Q: How does a nanobody grip a site where hydrophobic side chains sit among charged ones, across a strand and a helix? The target is a sugar metabolism cluster protein.

Target sequence: MADDDEGANLLIEVTKDFGETYAEVQAWAVPPSDRYPDGIKYSMQYGTTDGKTIIRYDNFPDHPGAAPHHKHLSNGKIEDIEFSGLEALYDRFKQEVRDHGEHW

Starting nanobody: EVQLVESGGGVVQPGGSLRLSCAASGFTVSDSSMYWYRQAAGIERELIASILPSGSTYYVDSVKGRFTISRDNSENTMYLQMNSLRAEDTGLYYCAALALRRGVLREYWGQGTLVTVSS

Backbone model:
Amino acid sequence: MADDDEGANLLIEVTKDFGETYAEVQAWAVPPSDRYPDGIKYSMQYGTTDGKTIIRYDNFPDHPGAAPHHKHLSNGKIEDIEFSGLEALYDRFKQEVRDHGEHW
Amino acid sequence: EVQLVESGGGVVQPGGSLRLSCAASGFTVSDSSMYWYRQAAGIERELIASILPSGSTYYVDSVKGRFTISRDNSENTMYLQMNSLRAEDTGLYYCAALALRRGVLREYWGQGTLVTVSS
């Protein structure tokens, strides 16, 4: 069966191409679970087209010791971030991408 | 359907003022993050101002103190008041929004309005 008979519904979908870098923002409503107790899953990624992550905001639970909402930096560090809604986080992410020199 | 329509562009002298409008349909401006961009000839399009649902605003340094973003929820319209215009402000001005369509937030763009600052 295809990808989402598990009840996920797309909430945000934005993609930007900056040439050798890109940004991709996706968020889903998912069934609440131990992994996603608020029923929201998201990834906001700024990276190179050859596969290096520069910044990623996500709430994936696969990083022991990380807060539920966190960002990945290019040096491998993970930092806590505040979550006050997907739209606010999107605009914060967009600003951080612009701080890296992109025209977004 | 979501639409953004810019208006108010024109020719002005240096030091002059213009007010741009971005009339929105298909979503409520106060519920969305909204943006003004400009594109000068030969340059990539750049963000110059934004307003969040909270009312918080952002401006790039080159326009701070001269441009003011605002919105009028009764007209469902965003504005850009541009004062003390300079030749380097010449360009196409676009509005954009992160808005809901069929339950999904996506980024939408207007088609642009031309501002020419020349003596």

A: It has to cover the nonpolar surfaces while giving polar groups partners. In the starting model, the binder's CDR3 loop runs along the target strand from Leu10 to Val14, while CDR1, CDR2 and framework residues meet the target helix from Glu87 to Arg98 and the loop beyond it. All structures and outcomes here are computed rather than measured, with each effect drawn from comparing predicted interfaces. Numbering is sequential along each chain, not by an antibody scheme.

Q: If S33T, L98Y, V104W and L105F go into the binder, is the complex more or less stable?

A: Far less stable, by prediction, with no reliable placement. Beforehand, binder Ser33 hydrogen-bonds to target Asp91, and binder Leu98, Val104 and Leu105 rest on target residues including Tyr90, Leu10 and Ile12. Three new aromatics may crowd CDR3, but no single substitution can be blamed. The start remains the incumbent, the best design so far.

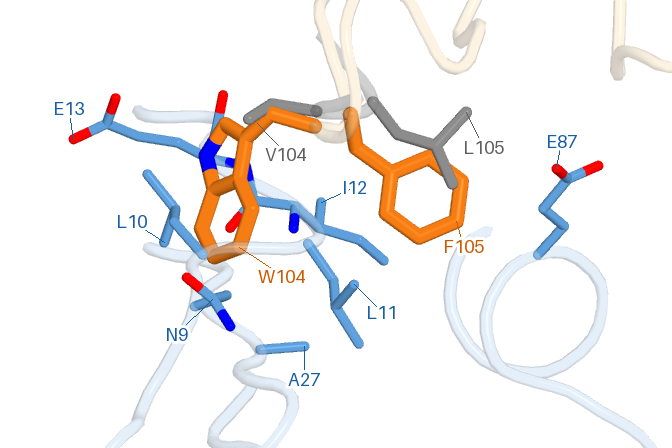
L105F and V104W laid onto the starting pose near target Leu10, Leu11, Ile12 and Glu13, with old side chains gray, new ones orange and target residues blue. Dashes in these pictures mark polar contacts in a single prediction; only those that persist from model to model count as bonds in the text.

Q: Is the P53S candidate a stronger or weaker binder than the incumbent?

A: Stronger in the prediction, and it becomes the incumbent. In CDR2, Pro53 only grazes target Glu87, whereas Ser53 hydrogen-bonds to it. Binder Ser33 also engages Glu87, while binder Leu105 loses touch with it. The gain could come from these bonds or from lifting proline's constraint on the backbone.

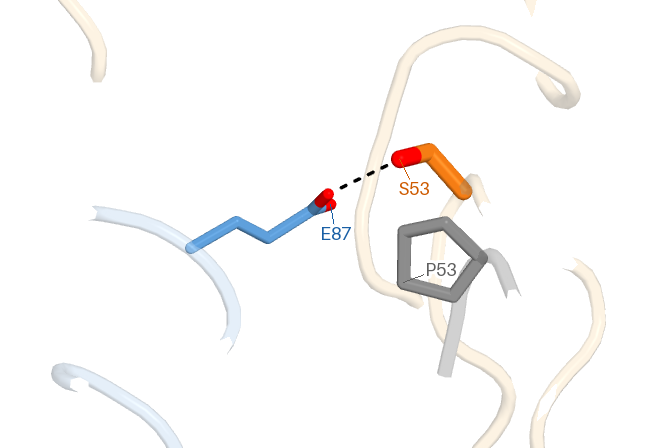
P53S beside target Glu87.

Q: Do S53H and E107Y compromise recognition of the target?

A: Yes, predicted recognition suffers badly, and no convincing complex forms. Ser53 bonds to target Glu87, while CDR3's Glu107 pairs with target Lys16 and Lys94 and hydrogen-bonds to Tyr90 and Trp104. Tyrosine cannot supply that negative charge, a plausible cause, though histidine may contribute.

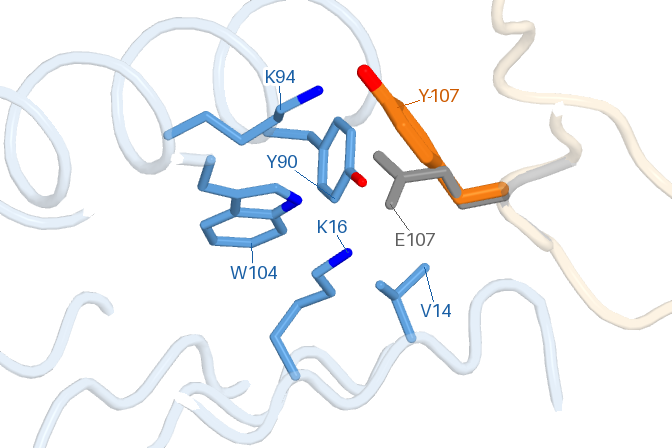
E107Y laid onto the incumbent's pose among target Val14, Lys16, Tyr90, Lys94 and Trp104.

Q: Would S33K make the complex more or less stable?

A: Much less stable, as modelled, with no dependable pose. Ser33, in CDR1, touches target Glu87 and bonds to it through both backbone and side chain. Lysine complements the nearby acids in charge, but may be hard to accommodate so close to the helix.

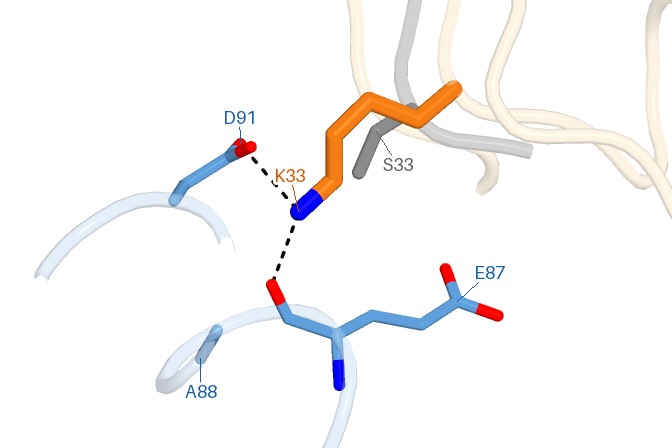
S33K near target Glu87, Ala88 and Asp91.

Q: Is the L105Y candidate stronger or weaker?

A: It is predicted to be stronger and is carried forward. Either CDR3 residue makes backbone hydrogen bonds with target Leu11 and Glu13 and lies against Ile12. Elsewhere, binder Glu107 loses its salt bridge to target Lys94, so the contacts do not explain the gain.

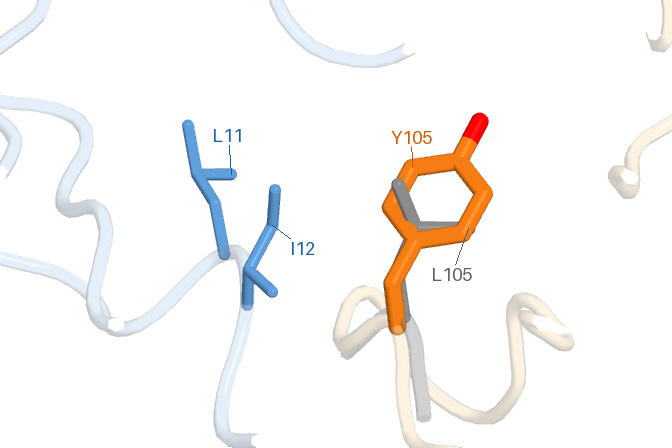
L105Y beside target Leu11 and Ile12.

Q: What do S53Y and E107W do to recognition?

A: They severely compromise it in the prediction, leaving the binder's placement uncertain. Bulky rings replace both the serine bonded to target Glu87 and the glutamate bonded to target Lys16, Tyr90 and Trp104. Crowding or lost polar partners at either position could be responsible.

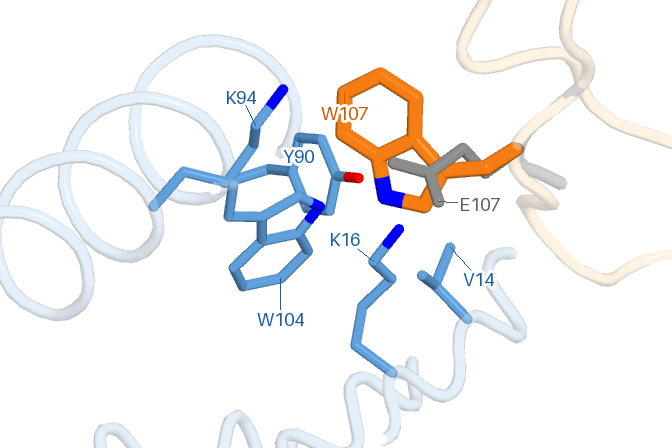
E107W laid onto the incumbent's pose among target Val14, Lys16, Tyr90, Lys94 and Trp104.

Q: With S32N and S33L, is the complex more or less stable?

A: More stable, as computed, and both CDR1 substitutions stay. Position 32 only brushes target Glu87 either way. Leu33 gives up serine's side-chain bond to Glu87 but keeps the backbone bond and extends its packing to target Tyr90 and Asp91. Binder Tyr35 shifts its packing from Asp91 to target Lys94, and binder Glu107 regains its salt bridge there. Better coverage of the helix is a likely reason, though this candidate does not separate the two substitutions.

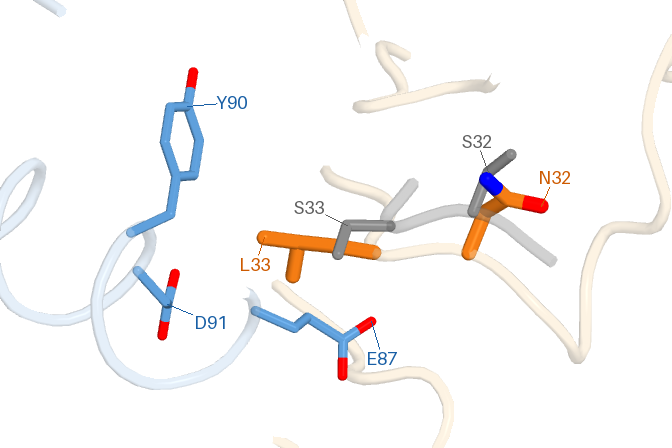
S33L and S32N near target Glu87, Tyr90 and Asp91.

Q: Is a candidate with Y58D, L100N, R101Y and V104I stronger or weaker?

A: Stronger, by prediction, and all four enter the incumbent. In CDR2, Asp58 drops tyrosine's faint contact with target Gln95 and Arg98. In CDR3, positions 100 and 101 have no lasting target contact before or after, and Ile104 keeps valine's packing against target Leu10 and Ile12 but not Glu13. Nothing here accounts for the improvement.

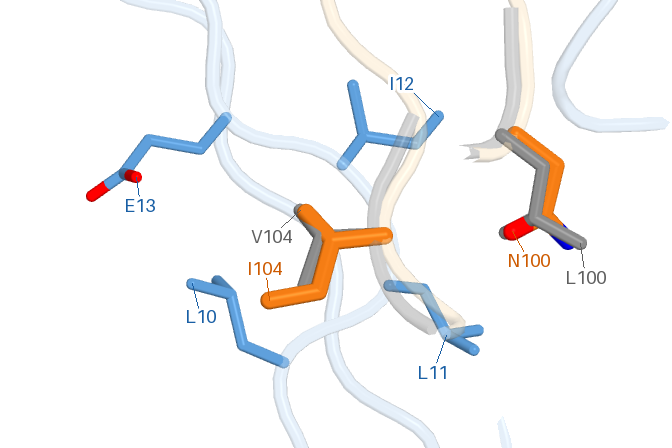
V104I and L100N with target Leu10, Leu11, Ile12 and Glu13.

Q: Does L33S compromise recognition?

A: Yes, modelled recognition declines. Serine hydrogen-bonds to target Glu87 but lacks leucine's reach to target Tyr90, and target Lys94 loses its packing with binder Tyr35 and its salt bridge with binder Glu107. This isolates position 33 and suggests that nonpolar packing is worth more there than a hydroxyl.

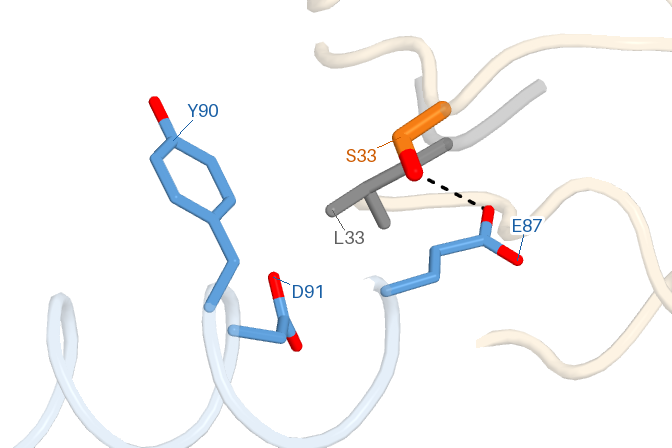
L33S near target Glu87, Tyr90 and Asp91.

Q: If D58Y goes in, is the complex more or less stable?

A: About equally stable in the prediction, so Asp58 stays. Aspartate has no persistent target contact, and tyrosine merely skims target Gln95 and Arg98. The position appears peripheral.

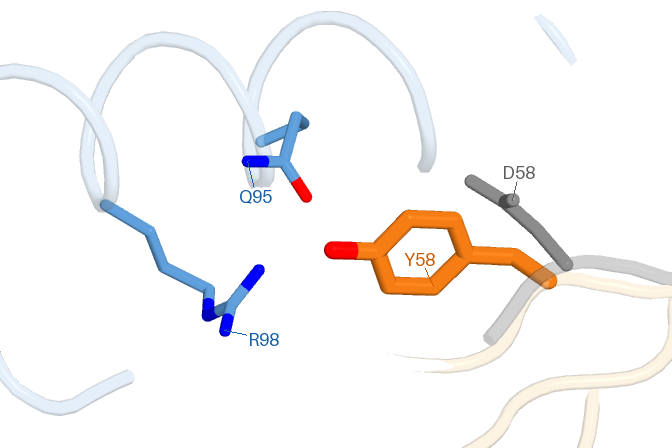
D58Y near target Gln95 and Arg98.

Q: Does S53D give a stronger or weaker binder?

A: Neither: it is predicted to be on par, and Ser53 stays. Aspartate trades serine's hydrogen bonds for a like charge beside target Glu87. Binder Leu33 loses its backbone bond to that residue, and binder Glu107 its bridge to target Lys94. However, binder Tyr105 now bonds to Glu87 and binder Leu52 shifts onto target Asp91, which may compensate.

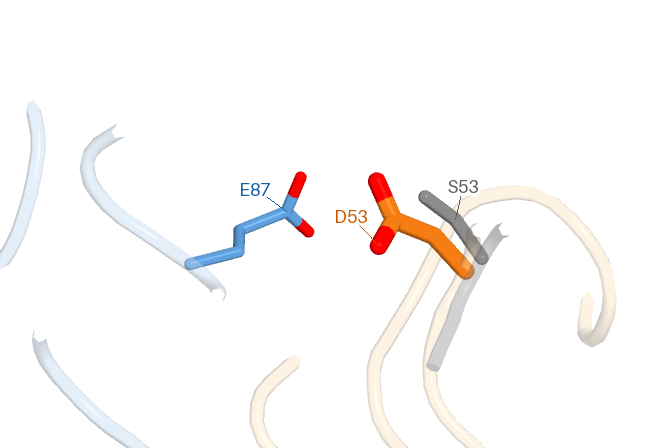
S53D beside target Glu87.

Q: Does S54E compromise recognition?

A: No, predicted recognition is essentially unaffected, and the incumbent stands. Either CDR2 side chain hardly meets target Glu87, so the added charge can probably stay in water.

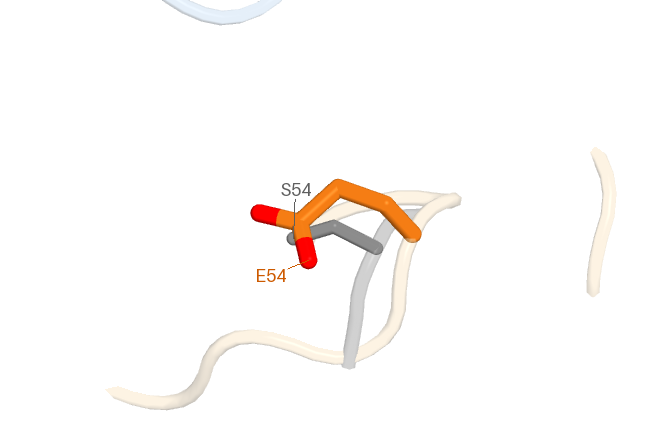
S54E, with no target residue close enough to draw.

Q: Would L33K leave the complex more or less stable?

A: Far less stable, as computed. Lysine gains a salt bridge with target Asp91 but loses leucine's backbone bond to target Glu87 and its packing against Tyr90. Binder Tyr35 also comes off target Lys94. The ion pair probably cannot repay the lost packing and the cost of stripping water from a charge.

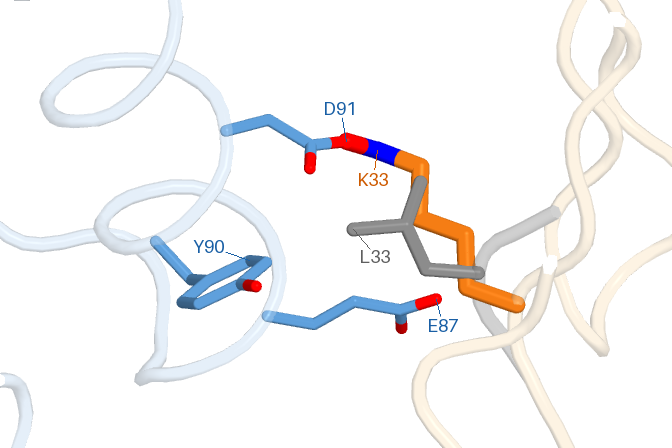
L33K among target Glu87, Tyr90 and Asp91.

Q: Is the N100P candidate stronger or weaker?

A: Stronger in the model, making it the incumbent. Neither residue holds a contact with the target, although the binder's framework Leu47 gains a backbone hydrogen bond to target Arg98. Proline may stiffen CDR3 in a useful shape, but that is only an inference.

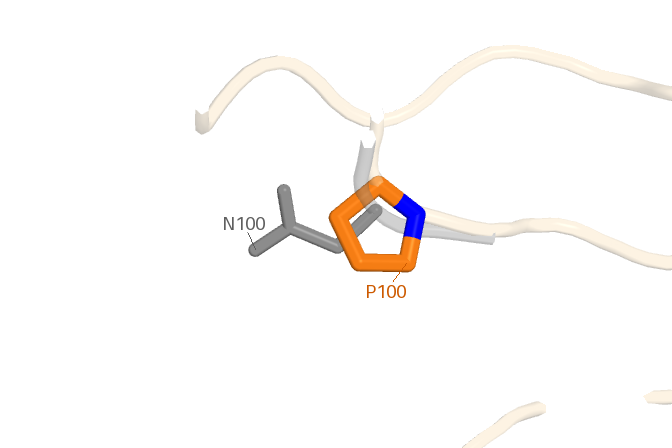
N100P, with no target residue close enough to draw.

Q: How does recognition fare with G103A and Y105G?

A: It is predicted to deteriorate sharply, with no trustworthy pose. In the incumbent, Gly103 lightly touches target Leu10 and Leu11, while Tyr105 pairs with the target strand and covers its Ile12. Glycine at 105 removes that cover and may loosen the backbone, though alanine's share is unknown.

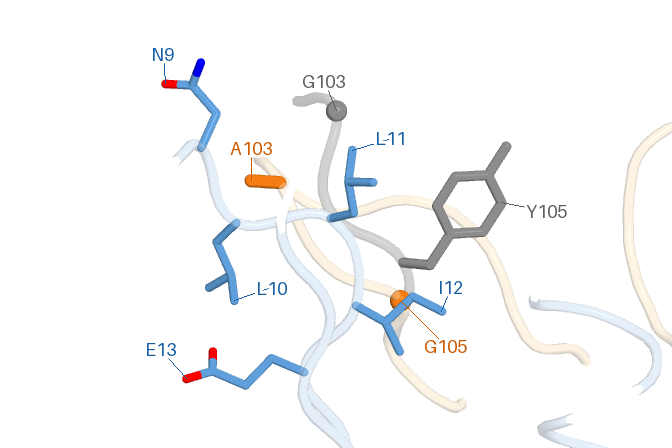
Y105G and G103A laid onto the incumbent's pose along target Asn9 to Glu13.

Q: With I104M, is the complex more or less stable?

A: Less stable, by prediction. Both residues lean on target Leu10, but binder Leu47 loses its backbone bond to target Arg98. Isoleucine branches next to the backbone, which favors an extended strand, so flexible methionine may support this stretch less well.

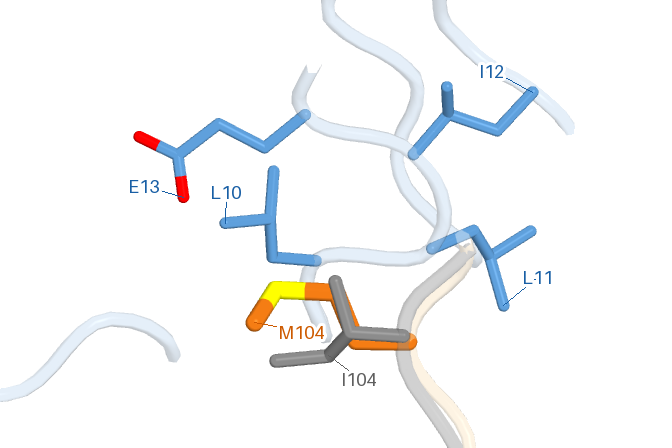
I104M beside target Leu10 to Glu13.

Q: Do L52I, G103F, R106A and E107D make a stronger or weaker binder?

A: A far weaker one is predicted, with no settled placement. In the incumbent, Leu52 rests on target Glu87 and Ala88, Gly103 lies by the target strand, and Arg106 forms a salt bridge with target Glu13. Alanine removes that positive charge, and aspartate at 107 may be too short to reach target Tyr90, Lys94 and Trp104. Any of the four could contribute.

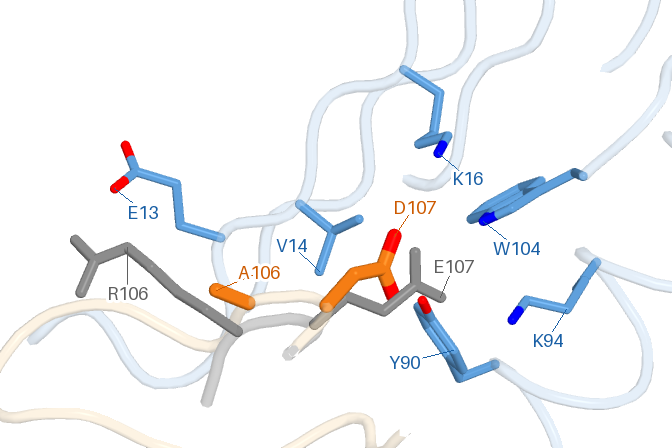
E107D and R106A laid onto the incumbent's pose near target Glu13, Lys16, Tyr90, Lys94 and Trp104.

Q: Do P100N, R102G, I104V and Y105L compromise recognition?

A: Yes, computed recognition falls. Binder positions 100 and 102 still lack lasting target contacts, Val104 touches target Ile12 as well as Leu10, and Leu105 keeps tyrosine's strand contacts. Binder Leu47 loses its backbone bond to target Arg98, and binder Leu52 leaves target Ala88. Undoing the favorable Pro100 and Tyr105 substitutions could explain the decline, though neither is isolated here.

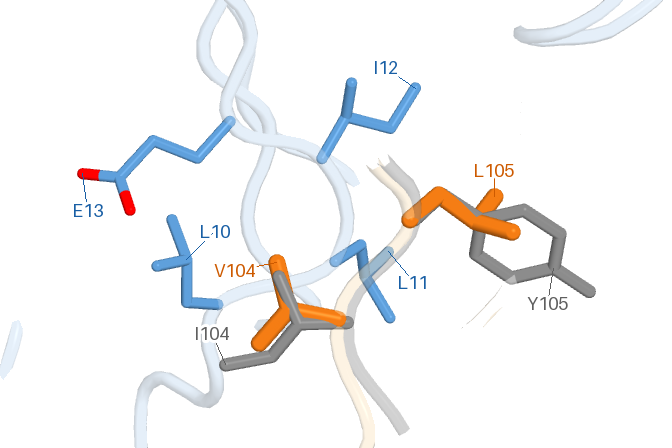
Y105L and I104V along target Leu10 to Glu13.

Q: If I104V goes in alone, is the complex more or less stable?

A: About equally stable, as modelled, so Ile104 stays. Valine keeps the contact with target Leu10 and adds Ile12, while binder Leu47 loses its backbone bond to target Arg98. Methionine loses that bond too, so the branching that valine shares with isoleucine seems the better explanation of the preference here.

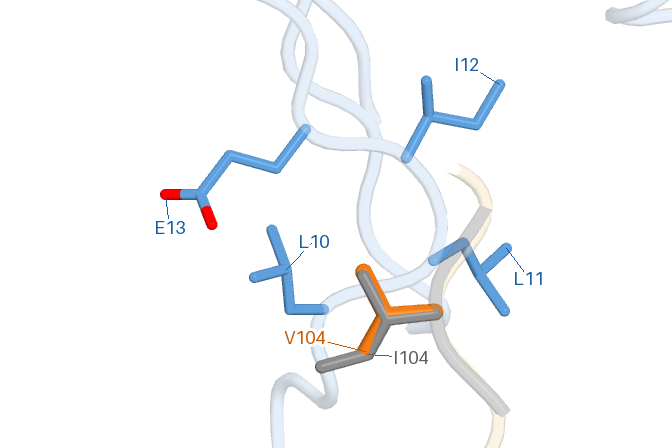
I104V beside target Leu10 to Glu13.

Q: Which design ranks highest overall?

A: The incumbent carrying S32N, S33L, P53S, Y58D, L100P, R101Y, V104I and L105Y. It has a confidently modelled interface and is predicted to bind far better than the start.

Its sequence: EVQLVESGGGVVQPGGSLRLSCAASGFTVSDNLMYWYRQAAGIERELIASILSSGSTDYVDSVKGRFTISRDNSENTMYLQMNSLRAEDTGLYYCAALAPYRGIYREYWGQGTLVTVSS

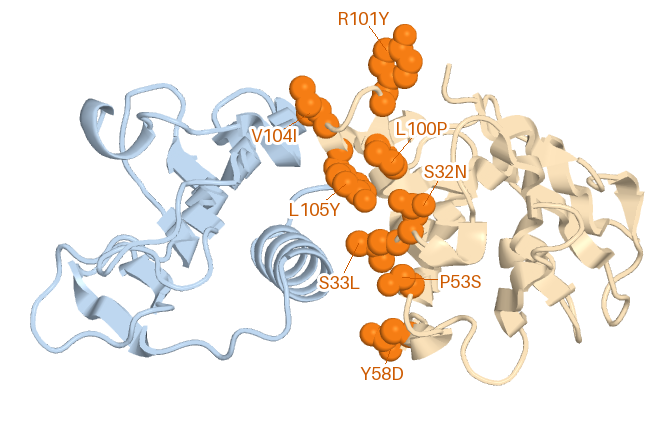
The whole final complex, with the target pale blue, the binder pale orange and side chains that differ from the start as orange spheres.

Q: What does this target want from a binder?

A: Along the target strand, the predictions favor a CDR3 that pairs backbone to backbone with Leu11 and Glu13. They prefer isoleucine or valine at binder position 104 against target Leu10, and tyrosine at 105 over target Ile12. The best design also keeps Arg106 opposite target Glu13 and Glu107 among target Tyr90, Lys94 and Trp104, although those two binder residues change only alongside others. Proline is favored at binder position 100, apparently indirectly.

On the helix, the predictions favor leucine at binder position 33 against target Glu87 and Tyr90, and serine over proline at 53, with aspartate tolerated. Binder Tyr35 and Tyr37, never varied, hydrogen-bond to target Asp91 and Lys94. Binder positions 54 and 58 appear forgiving.

In the binder, the predictions disfavor lysine at 33, even when it finds a salt bridge, and methionine at 104. They also weigh against combinations that replace Glu107, strip the side chain from 105, or put aromatics at 98, 104 and 105 together.